# Reading an antibody interface on a BetI family regulator

The surface this antibody covers is mostly helical and rich in charge. Lysines, arginines and glutamates lie alongside a few hydrophobic side chains, so a binder has to satisfy both kinds of chemistry at once. The surface belongs to a BetI family transcriptional regulator from Actinoplanes.

Target sequence: MTTSPTPPRRRDAARTRQLLLDVARRRFATAGYAETTVRHIADEAGVNVALISRYFVNKEGLFEAALKAGFAELRATAGDVTPGEVPETIAHQVIGQSTGAGPSNSLLLILRSSGDERADQIRLRFLHLFAEKLAKAALLQGGDPDILRAQILLSTAIGLTLMRAAHLEPLASASAEDLIAPIREIVEVLIKKNHS

Starting antibody Fv: VH: QVELVQSGAEVKKPGESLKISCKGSGYTFTDHWIGWVRQAPGKGLEWMGIIDPDDSDTSYSPSFQGQVTISADKSISTAYLQWSSLKASDTAMYYCARGLTPVDPWNFDYWGQGTLVTVSS VL: DIALTQPASVSGSPGQSITISCTGTSSDVGRYNSFSWYQQHPGKAPKLMIYEVNKRPSGVSNRFSGSKSGNTASLTISGLQAEDEADYYCSSSDFSKFHNVFGGGTKLTVL

Here is the predicted structure of the unmutated complex.
Amino acid sequence: MTTSPTPPRRRDAARTRQLLLDVARRRFATAGYAETTVRHIADEAGVNVALISRYFVNKEGLFEAALKAGFAELRATAGDVTPGEVPETIAHQVIGQSTGAGPSNSLLLILRSSGDERADQIRLRFLHLFAEKLAKAALLQGGDPDILRAQILLSTAIGLTLMRAAHLEPLASASAEDLIAPIREIVEVLIKKNHS
Amino acid sequence: QVELVQSGAEVKKPGESLKISCKGSGYTFTDHWIGWVRQAPGKGLEWMGIIDPDDSDTSYSPSFQGQVTISADKSISTAYLQWSSLKASDTAMYYCARGLTPVDPWNFDYWGQGTLVTVSS
Amino acid sequence: DIALTQPASVSGSPGQSITISCTGTSSDVGRYNSFSWYQQHPGKAPKLMIYEVNKRPSGVSNRFSGSKSGNTASLTISGLQAEDEADYYCSSSDFSKFHNVFGGGTKLTVL
Repeated sequence: MTTSPTPPRRRDAARTRQLLLDVARRRFATAGYAETTVRHIADEAGVNVALISRYFVNKEGLFEAALKAGFAELRATAGDVTPGEVPETIAHQVIGQSTGAGPSNSLLLILRSSGDERADQIRLRFLHLFAEKLAKAALLQGGDPDILRAQILLSTAIGLTLMRAAHLEPLASASAEDLIAPIREIVEVLIKKNHS
Repeated sequence: QVELVQSGAEVKKPGESLKISCKGSGYTFTDHWIGWVRQAPGKGLEWMGIIDPDDSDTSYSPSFQGQVTISADKSISTAYLQWSSLKASDTAMYYCARGLTPVDPWNFDYWGQGTLVTVSS
Repeated sequence: DIALTQPASVSGSPGQSITISCTGTSSDVGRYNSFSWYQQHPGKAPKLMIYEVNKRPSGVSNRFSGSKSGNTASLTISGLQAEDEADYYCSSSDFSKFHNVFGGGTKLTVL
């Protein structure tokens, strides 16, 4: 039995776009960029593949939008961060991104090598932007950060998440409360004013 | 076809407030950052700041931090540049520009036509 | 904070190649591939010609090329044409401070 899913006049363009992004994020994270096609994404989303061209231009544009959406998701789970809350935010993200059967799709999207040079370059541009936002947060705390120190802090947070997801004890069982003080020590060393 | 259309020229006095606009069309507005660039008469380009219209995440040049407010209303695909109290030194052409890709806000591929702001007593 | 220094002007004859330089005040500028170039004709908005040192956006002539040596970026225009007469701005990211910086601009005159 076929049904007509289309209410005639009312467009749900924003909803359809978001559905395509959600599917793309999951497929790129789990199957990888090279193995995922725009048709795979459209078929899973239950929409016409032409809408991907309309909203995202091509597969690369969809991947760039998926990376941006994954970052927005990470920020939403962190909430608004005051300068003094950076270590607590990192601790909660480490725990939240390592629950279940492994790293989250948003984290996998950021880290997964695709074997595709173009996708890897896009991911690298995203990581640079993410590190710049961390350095900005450190500046607001009165520190004197540079991009390398922000990249080291980012790498620390990611490494903690990955090793926790790999069940490395005692890290895997540590509570947020257990993690905050050691993470604060790292954050203060890396973004401390007059660190030279 | 990507287009950024800015609001018209403004003539203001020192101390007055002002909000100018930049409307994007021909693309998904929330996929690209919007930047603002100042050009004083006969002078070079100055990078002022950027905003992600999707979540209003904003970054400013140190020279403009606290001097202007960058905002966006994604429901009408519009970004804004705003002053609470204009100075004569704010007289300039102001451009909005679109970030090159969703993950590259630092290179501007499409530019608005500019808004001339004149502040004189 | 970084600053980008460009010559105030350069000139060339039609058909020649010319190069415009852009030098950062910090060695950090030289370590990253963040240099971009914009062309601005009088009364018009800037146009992106080169990004990431040497990449051309779609629609930009291959007569425009970019390169970098140390903390100095170069824009080379081959086969110079009358319509190339414009102001040229380099740009680079100040990664330590989260913002872009423009150079002071170079006026290209086609003789």

Residues are numbered sequentially along each chain, without an antibody numbering scheme. All structures here are models, and every verdict on binding is a prediction drawn from them rather than a measurement.

At the start, the heavy chain makes most of the contacts. Its CDR-H1 and CDR-H2 loops offer aspartates to basic target residues, while CDR-H3 rests against target E64, F126 and L129. Each candidate makes one replacement in the template, meaning the best design so far, and is compared with it.

## 1. Light-chain K97N

Light-chain K97 sits in CDR-L3 and has no lasting contact with the target. With asparagine in its place, the candidate comes out level in the prediction, and the template stays.

The asparagine finds no steady partner either, although heavy-chain W33 now touches target K133. This side chain probably contributes little.

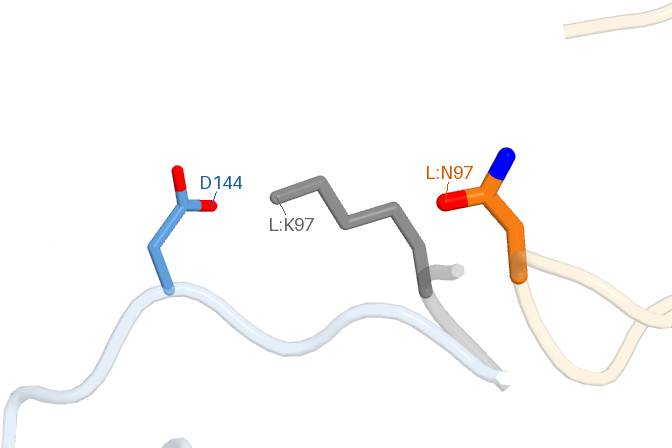
Light-chain K97N is shown near target D144, with the old side chain in gray, the new one in orange and the target in blue. These views use one predicted model apiece and draw its polar contacts as dashes; the description keeps to bonds found in a majority of the models.

## 2. Heavy-chain H32K

Lysine replaces heavy-chain H32, a CDR-H1 residue that only grazes target K68. The candidate is predicted to bind worse.

Its model settles on no reliable placement, so the new contacts are unknown. One plausible cost is the added positive charge close to a target lysine.

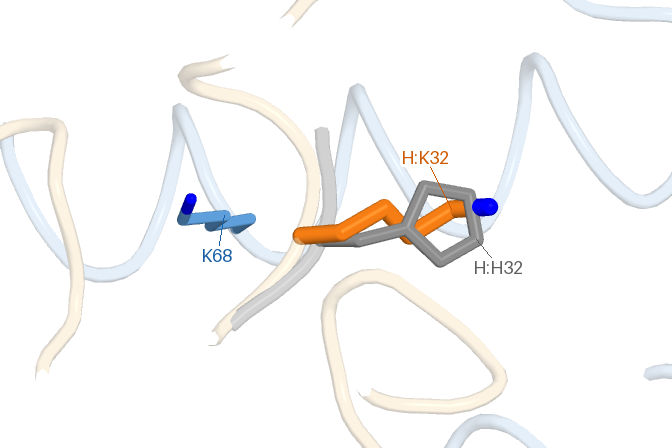
Heavy-chain H32K is shown beside target K68.

## 3. Heavy-chain V103E

In CDR-H3, heavy-chain V103 rests against target E64, L67 and F126. Changing it to glutamate puts the candidate far behind in the prediction.

No dependable binding arrangement emerges. The longer side chain may fit poorly, and it would bring a negative charge next to target E64.

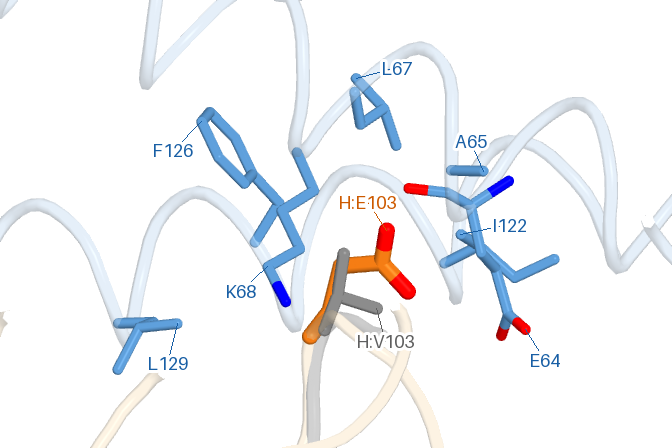
Heavy-chain V103E, laid onto the template's pose, is shown among target E64, L67, F126 and L129.

## 4. Heavy-chain D31H

Heavy-chain D31, in CDR-H1, forms a salt bridge with target R17. A histidine here underperforms in silico.

The modelled complex is too uncertain to read for contacts. Histidine cannot supply aspartate's negative charge, so losing the pairing with the arginine is a likely cause.

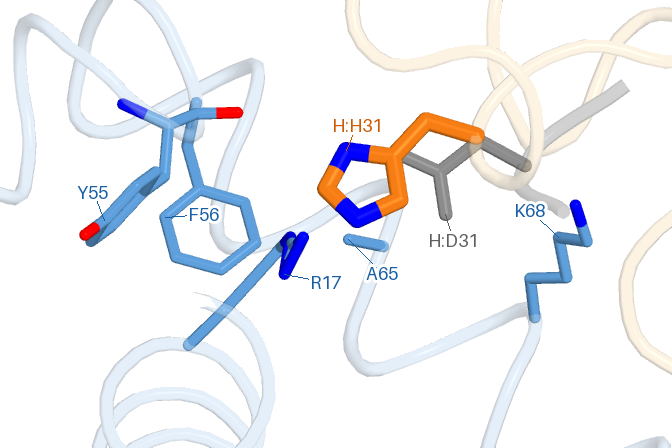
Heavy-chain D31H appears with target R17, Y55, F56, A65 and K68.

## 5. Heavy-chain V103R

This replacement puts arginine at heavy-chain V103, the valine lying against target E64, L67 and F126. Predicted binding is far worse.

Again the antibody has no trustworthy placement. Since long side chains of either charge fare badly, the trouble probably goes beyond repulsion from target E64 to bulk or the cost of burying a charge.

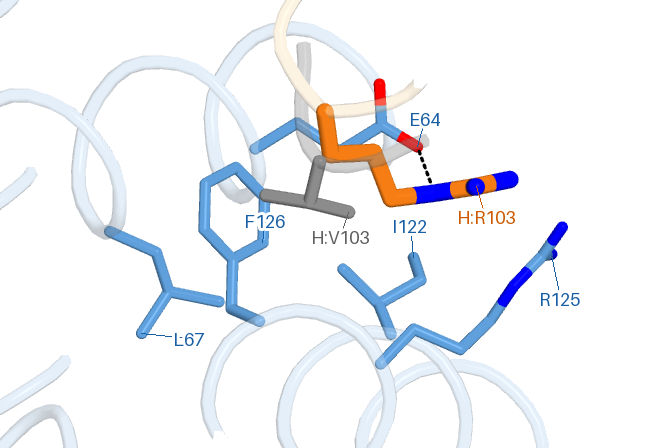
Heavy-chain V103R is drawn with target E64, L67, I122, R125 and F126.

## 6. Heavy-chain D57Y

Heavy-chain D57, in CDR-H2, makes salt bridges with target R75, K133 and K136. Tyrosine performs about the same in silico, so the template keeps its aspartate.

The tyrosine lies against target E132, K133 and K136 and hydrogen-bonds to E132, while heavy-chain S59 loses its hydrogen bond to target K136. The new contacts seem to roughly repay the lost ones.

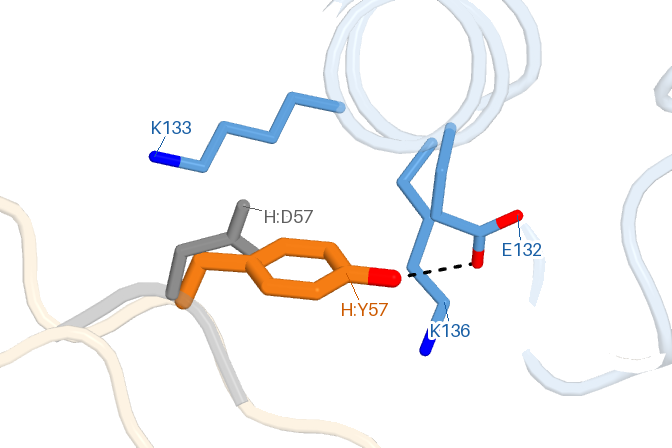
Heavy-chain D57Y is shown with target E132, K133 and K136, with the old binder laid onto the new pose.

## 7. Heavy-chain T101R

Heavy-chain T101, in CDR-H3, leans on target E64 and here becomes arginine. The candidate comes out behind in the prediction.

Arginine could in principle pair with the glutamate, but the model gives no credible complex to inspect. It may simply be too long for a spot that accommodates threonine.

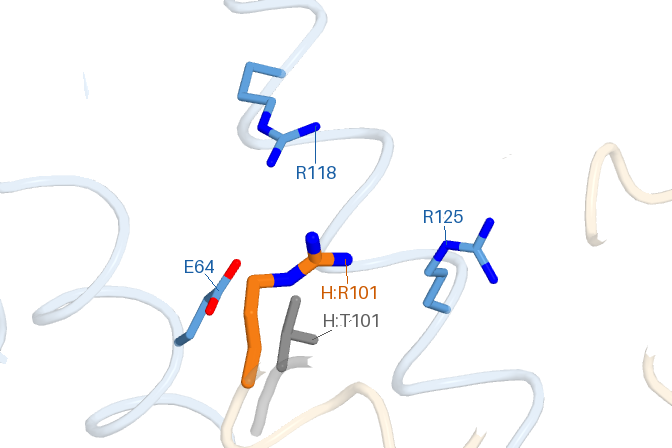
Heavy-chain T101R appears with target E64, R118 and R125.

## 8. Light-chain S96P

Proline replaces light-chain S96, a CDR-L3 residue that just brushes target I147. This candidate outperforms the template in silico by a wide margin and takes its place.

The proline nestles against target P145 and I147, and light-chain Y32 also reaches target I147. Elsewhere, heavy-chain T28 gains a hydrogen bond to target R17, and light-chain K55 no longer sits near the like-charged target R118, though heavy-chain W106 loses touch with target L129. Proline restricts the backbone and offers a nonpolar ring, so it may hold the loop in a shape that suits this hydrophobic patch.

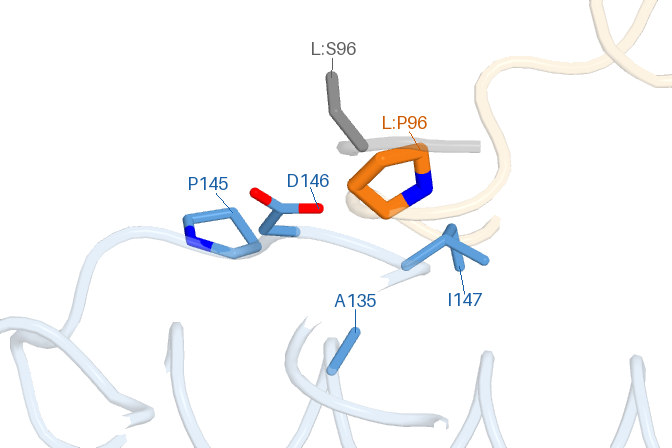
Light-chain S96P is shown with target A135, P145, D146 and I147.

## 9. Heavy-chain V103S

In the new template, heavy-chain V103 touches target E64 and F126. With serine there, the candidate is predicted to bind better and becomes the template, keeping light-chain P96.

Serine still touches target F126, and adds hydrogen bonds to target E64 and R125, plus a backbone hydrogen bond to the same glutamate. Heavy-chain D52 and D55 also gain salt bridges with target K133. A small hydroxyl-bearing side chain apparently fits the space while satisfying polar neighbours that valine's cannot.

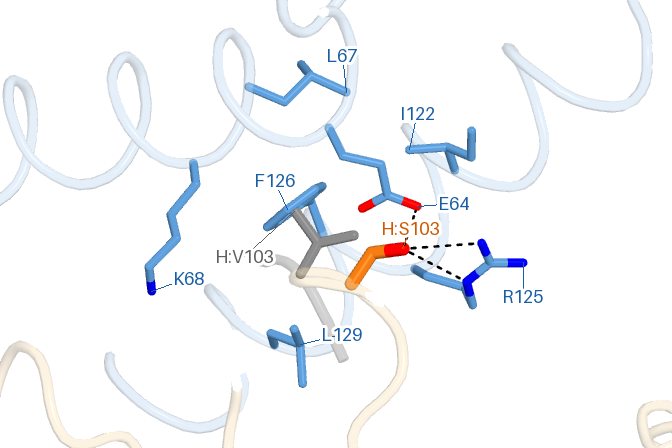
Heavy-chain V103S is drawn among target E64, L67, R125 and F126.

## 10. Heavy-chain S103H

Histidine now replaces heavy-chain S103, which hydrogen-bonds to target E64 and R125 and touches F126. The prediction puts this candidate far behind.

The ring contacts target I122, R125 and F126 but makes none of serine's hydrogen bonds. Heavy-chain D52 and D55 also lose their bridges to target K133, suggesting that extra bulk here disturbs the neighbouring loop too.

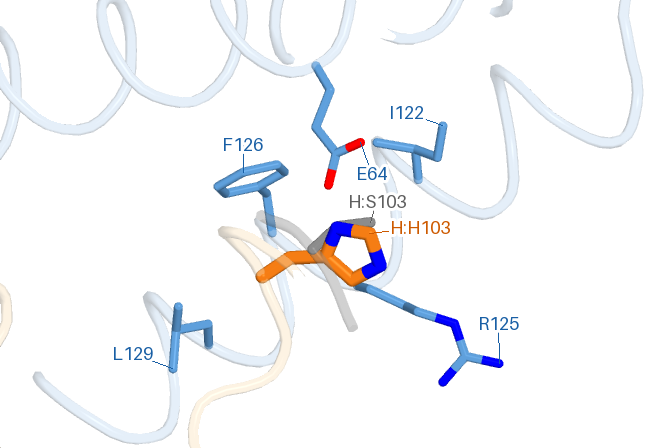
Heavy-chain S103H appears with target E64, I122, R125, F126 and L129.

## 11. Heavy-chain D55Y

Heavy-chain D55, in CDR-H2, forms salt bridges with target R75 and K133. Swapping it for tyrosine gives a candidate that underperforms badly in silico.

The tyrosine rests on target K68 and A72 instead. Heavy-chain D52 loses its bridge to target K133, and heavy-chain T28 lets go of target R17. New salt bridges elsewhere do not make up the difference, so this basic patch probably needs the negative charge. The same replacement was neutral at heavy-chain D57, which suggests that nearby aspartates can differ greatly in importance.

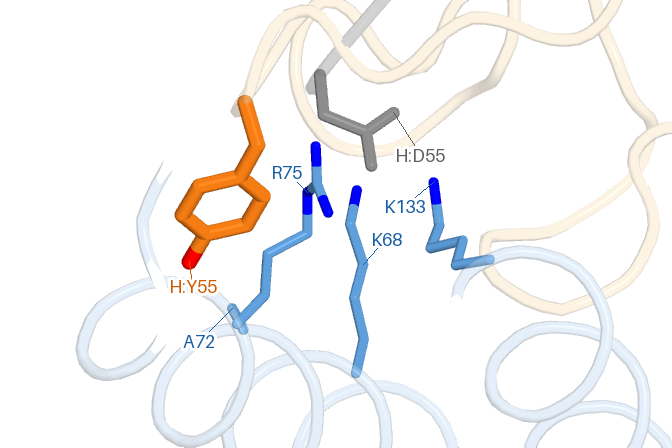
Heavy-chain D55Y is shown with target K68, A72, R75 and K133.

## 12. Heavy-chain S103I

Here heavy-chain S103, the hydrogen-bonding partner of target E64 and R125, becomes isoleucine. The candidate is predicted to bind worse.

Isoleucine presses against target E64, I122 and F126, but the hydrogen bonds disappear, as does the bridge from heavy-chain D55 to target R75. As with valine, hydrophobic packing seems to be worth less here than a compact polar fit.

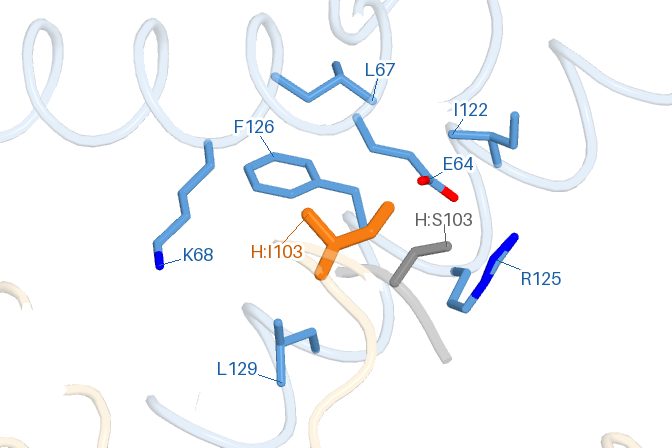
Heavy-chain S103I is drawn among target E64, I122, R125 and F126.

## 13. Heavy-chain D104E

Heavy-chain D104, in CDR-H3, makes only glancing contact with target R125. Lengthening it to glutamate leaves the candidate behind in the prediction.

Yet the glutamate lies against target R125 and forms a salt bridge with it, and heavy-chain S103 gains a backbone hydrogen bond to the same arginine. The contacts do not explain this result.

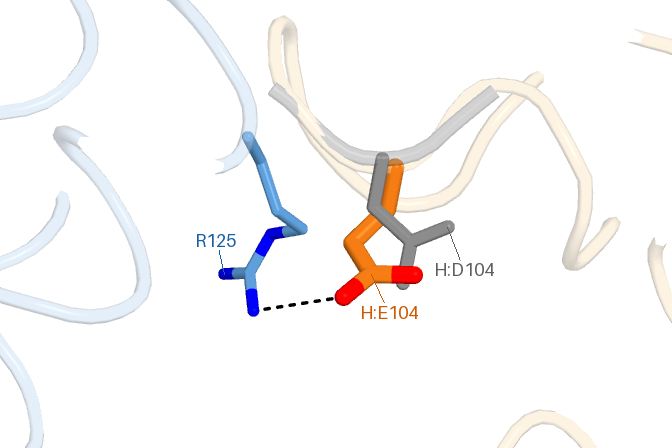
Heavy-chain D104E is shown beside target R125.

## 14. Light-chain H99R

Arginine replaces light-chain H99, a CDR-L3 residue with no consistent target partner. The candidate comes out ahead in the prediction and is carried forward as the template.

The arginine forms a salt bridge with target D144, and light-chain P96 gains a hydrogen bond from its backbone to that of target I147. Heavy-chain S59 loses its bond to target K136. Arginine's reach and dependable positive charge probably help secure CDR-L3 against this acidic target loop.

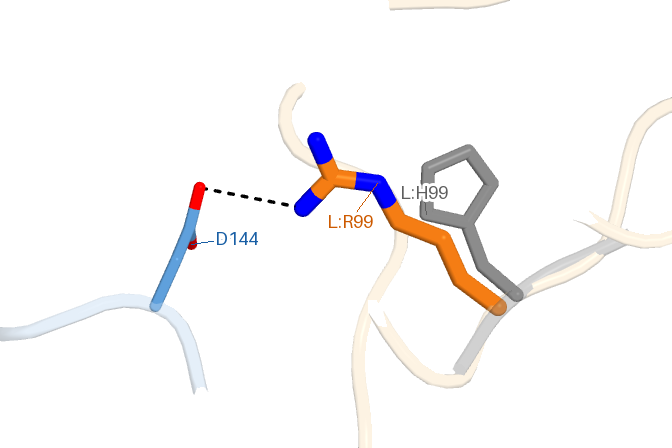
Light-chain H99R appears next to target D144.

## 15. Heavy-chain P102K

Heavy-chain P102, in CDR-H3, sits against target E64 and F126. With lysine in its place, the candidate is predicted to bind far worse.

The lysine touches target K68 and F126. Heavy-chain D31 trades its salt bridge with target R17 for one with K68, which in turn loses heavy-chain D52. Likely costs are a looser loop and a positive charge placed beside another.

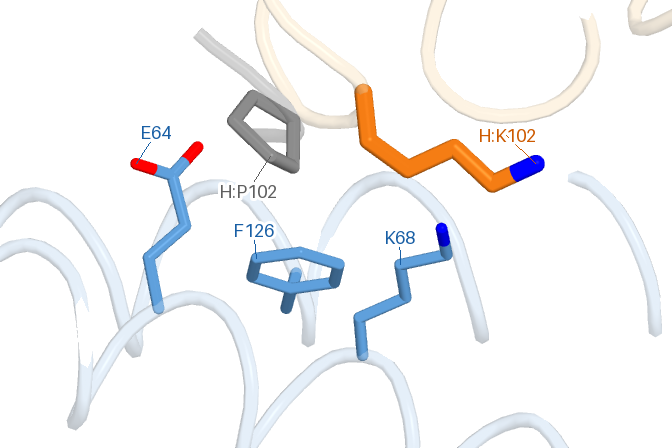
Heavy-chain P102K is drawn with target E64, K68 and F126.

## 16. Light-chain F95Y

Light-chain F95, in CDR-L3, rests on target H128 and makes a backbone hydrogen bond to it. Tyrosine roughly ties in the prediction, leaving the template unchanged.

The same contacts persist, and the added hydroxyl appears to find nothing useful to do.

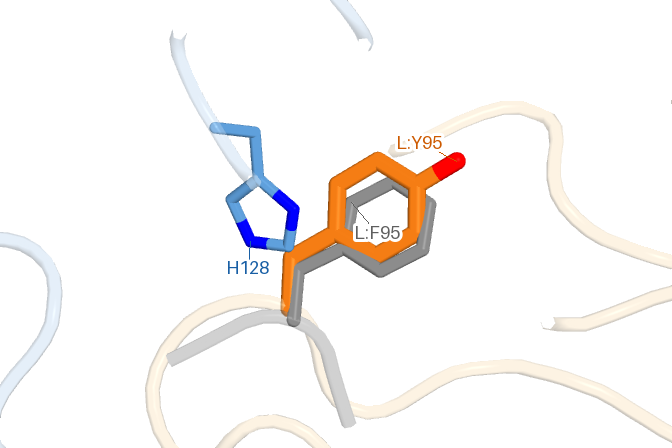
Light-chain F95Y is shown beside target H128.

## The top-ranked design

Candidate 14 ranks best overall, combining light-chain S96P, heavy-chain V103S and light-chain H99R. It is predicted to bind far better than the start, and its interface is modelled with confidence.

Its sequence: VH: QVELVQSGAEVKKPGESLKISCKGSGYTFTDHWIGWVRQAPGKGLEWMGIIDPDDSDTSYSPSFQGQVTISADKSISTAYLQWSSLKASDTAMYYCARGLTPSDPWNFDYWGQGTLVTVSS VL: DIALTQPASVSGSPGQSITISCTGTSSDVGRYNSFSWYQQHPGKAPKLMIYEVNKRPSGVSNRFSGSKSGNTASLTISGLQAEDEADYYCSSSDFPKFRNVFGGGTKLTVL

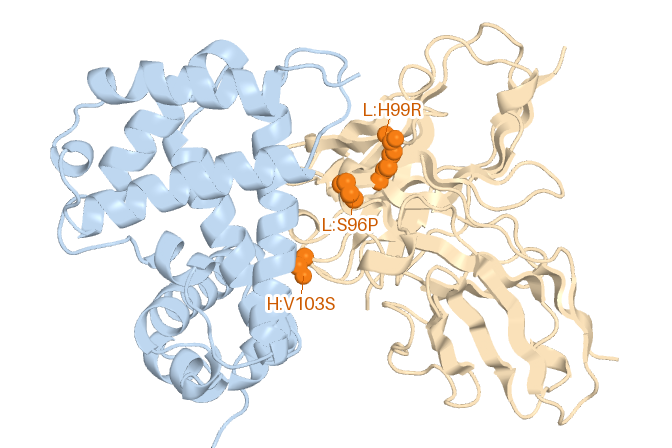
The whole final complex shows the target in pale blue, the binder in pale orange and the side chains that differ from the start as orange spheres.

## What this target wants from a binder

The predictions favor acidic side chains facing the target's basic residues: heavy-chain D31 for target R17, and heavy-chain D55 for target R75 and K133. Heavy-chain D52 bridges target K68 and K133, though no candidate tests it, while heavy-chain D57 tolerates tyrosine.

In CDR-H3, they favor compact residues against target E64, R125 and F126: heavy-chain T101, P102 and a hydrogen-bonding S103. In CDR-L3, they favor a rigid light-chain P96 beside target I147 and a positive light-chain R99 reaching target D144. Either phenylalanine or tyrosine serves at light-chain position 95, against target H128.

The predictions argue against bulky or charged side chains at heavy-chain positions 101 to 103, added lysines near target K68, and removing the acids at heavy-chain positions 31 and 55. They also favor keeping the shorter aspartate at heavy-chain position 104, even though glutamate adds a salt bridge.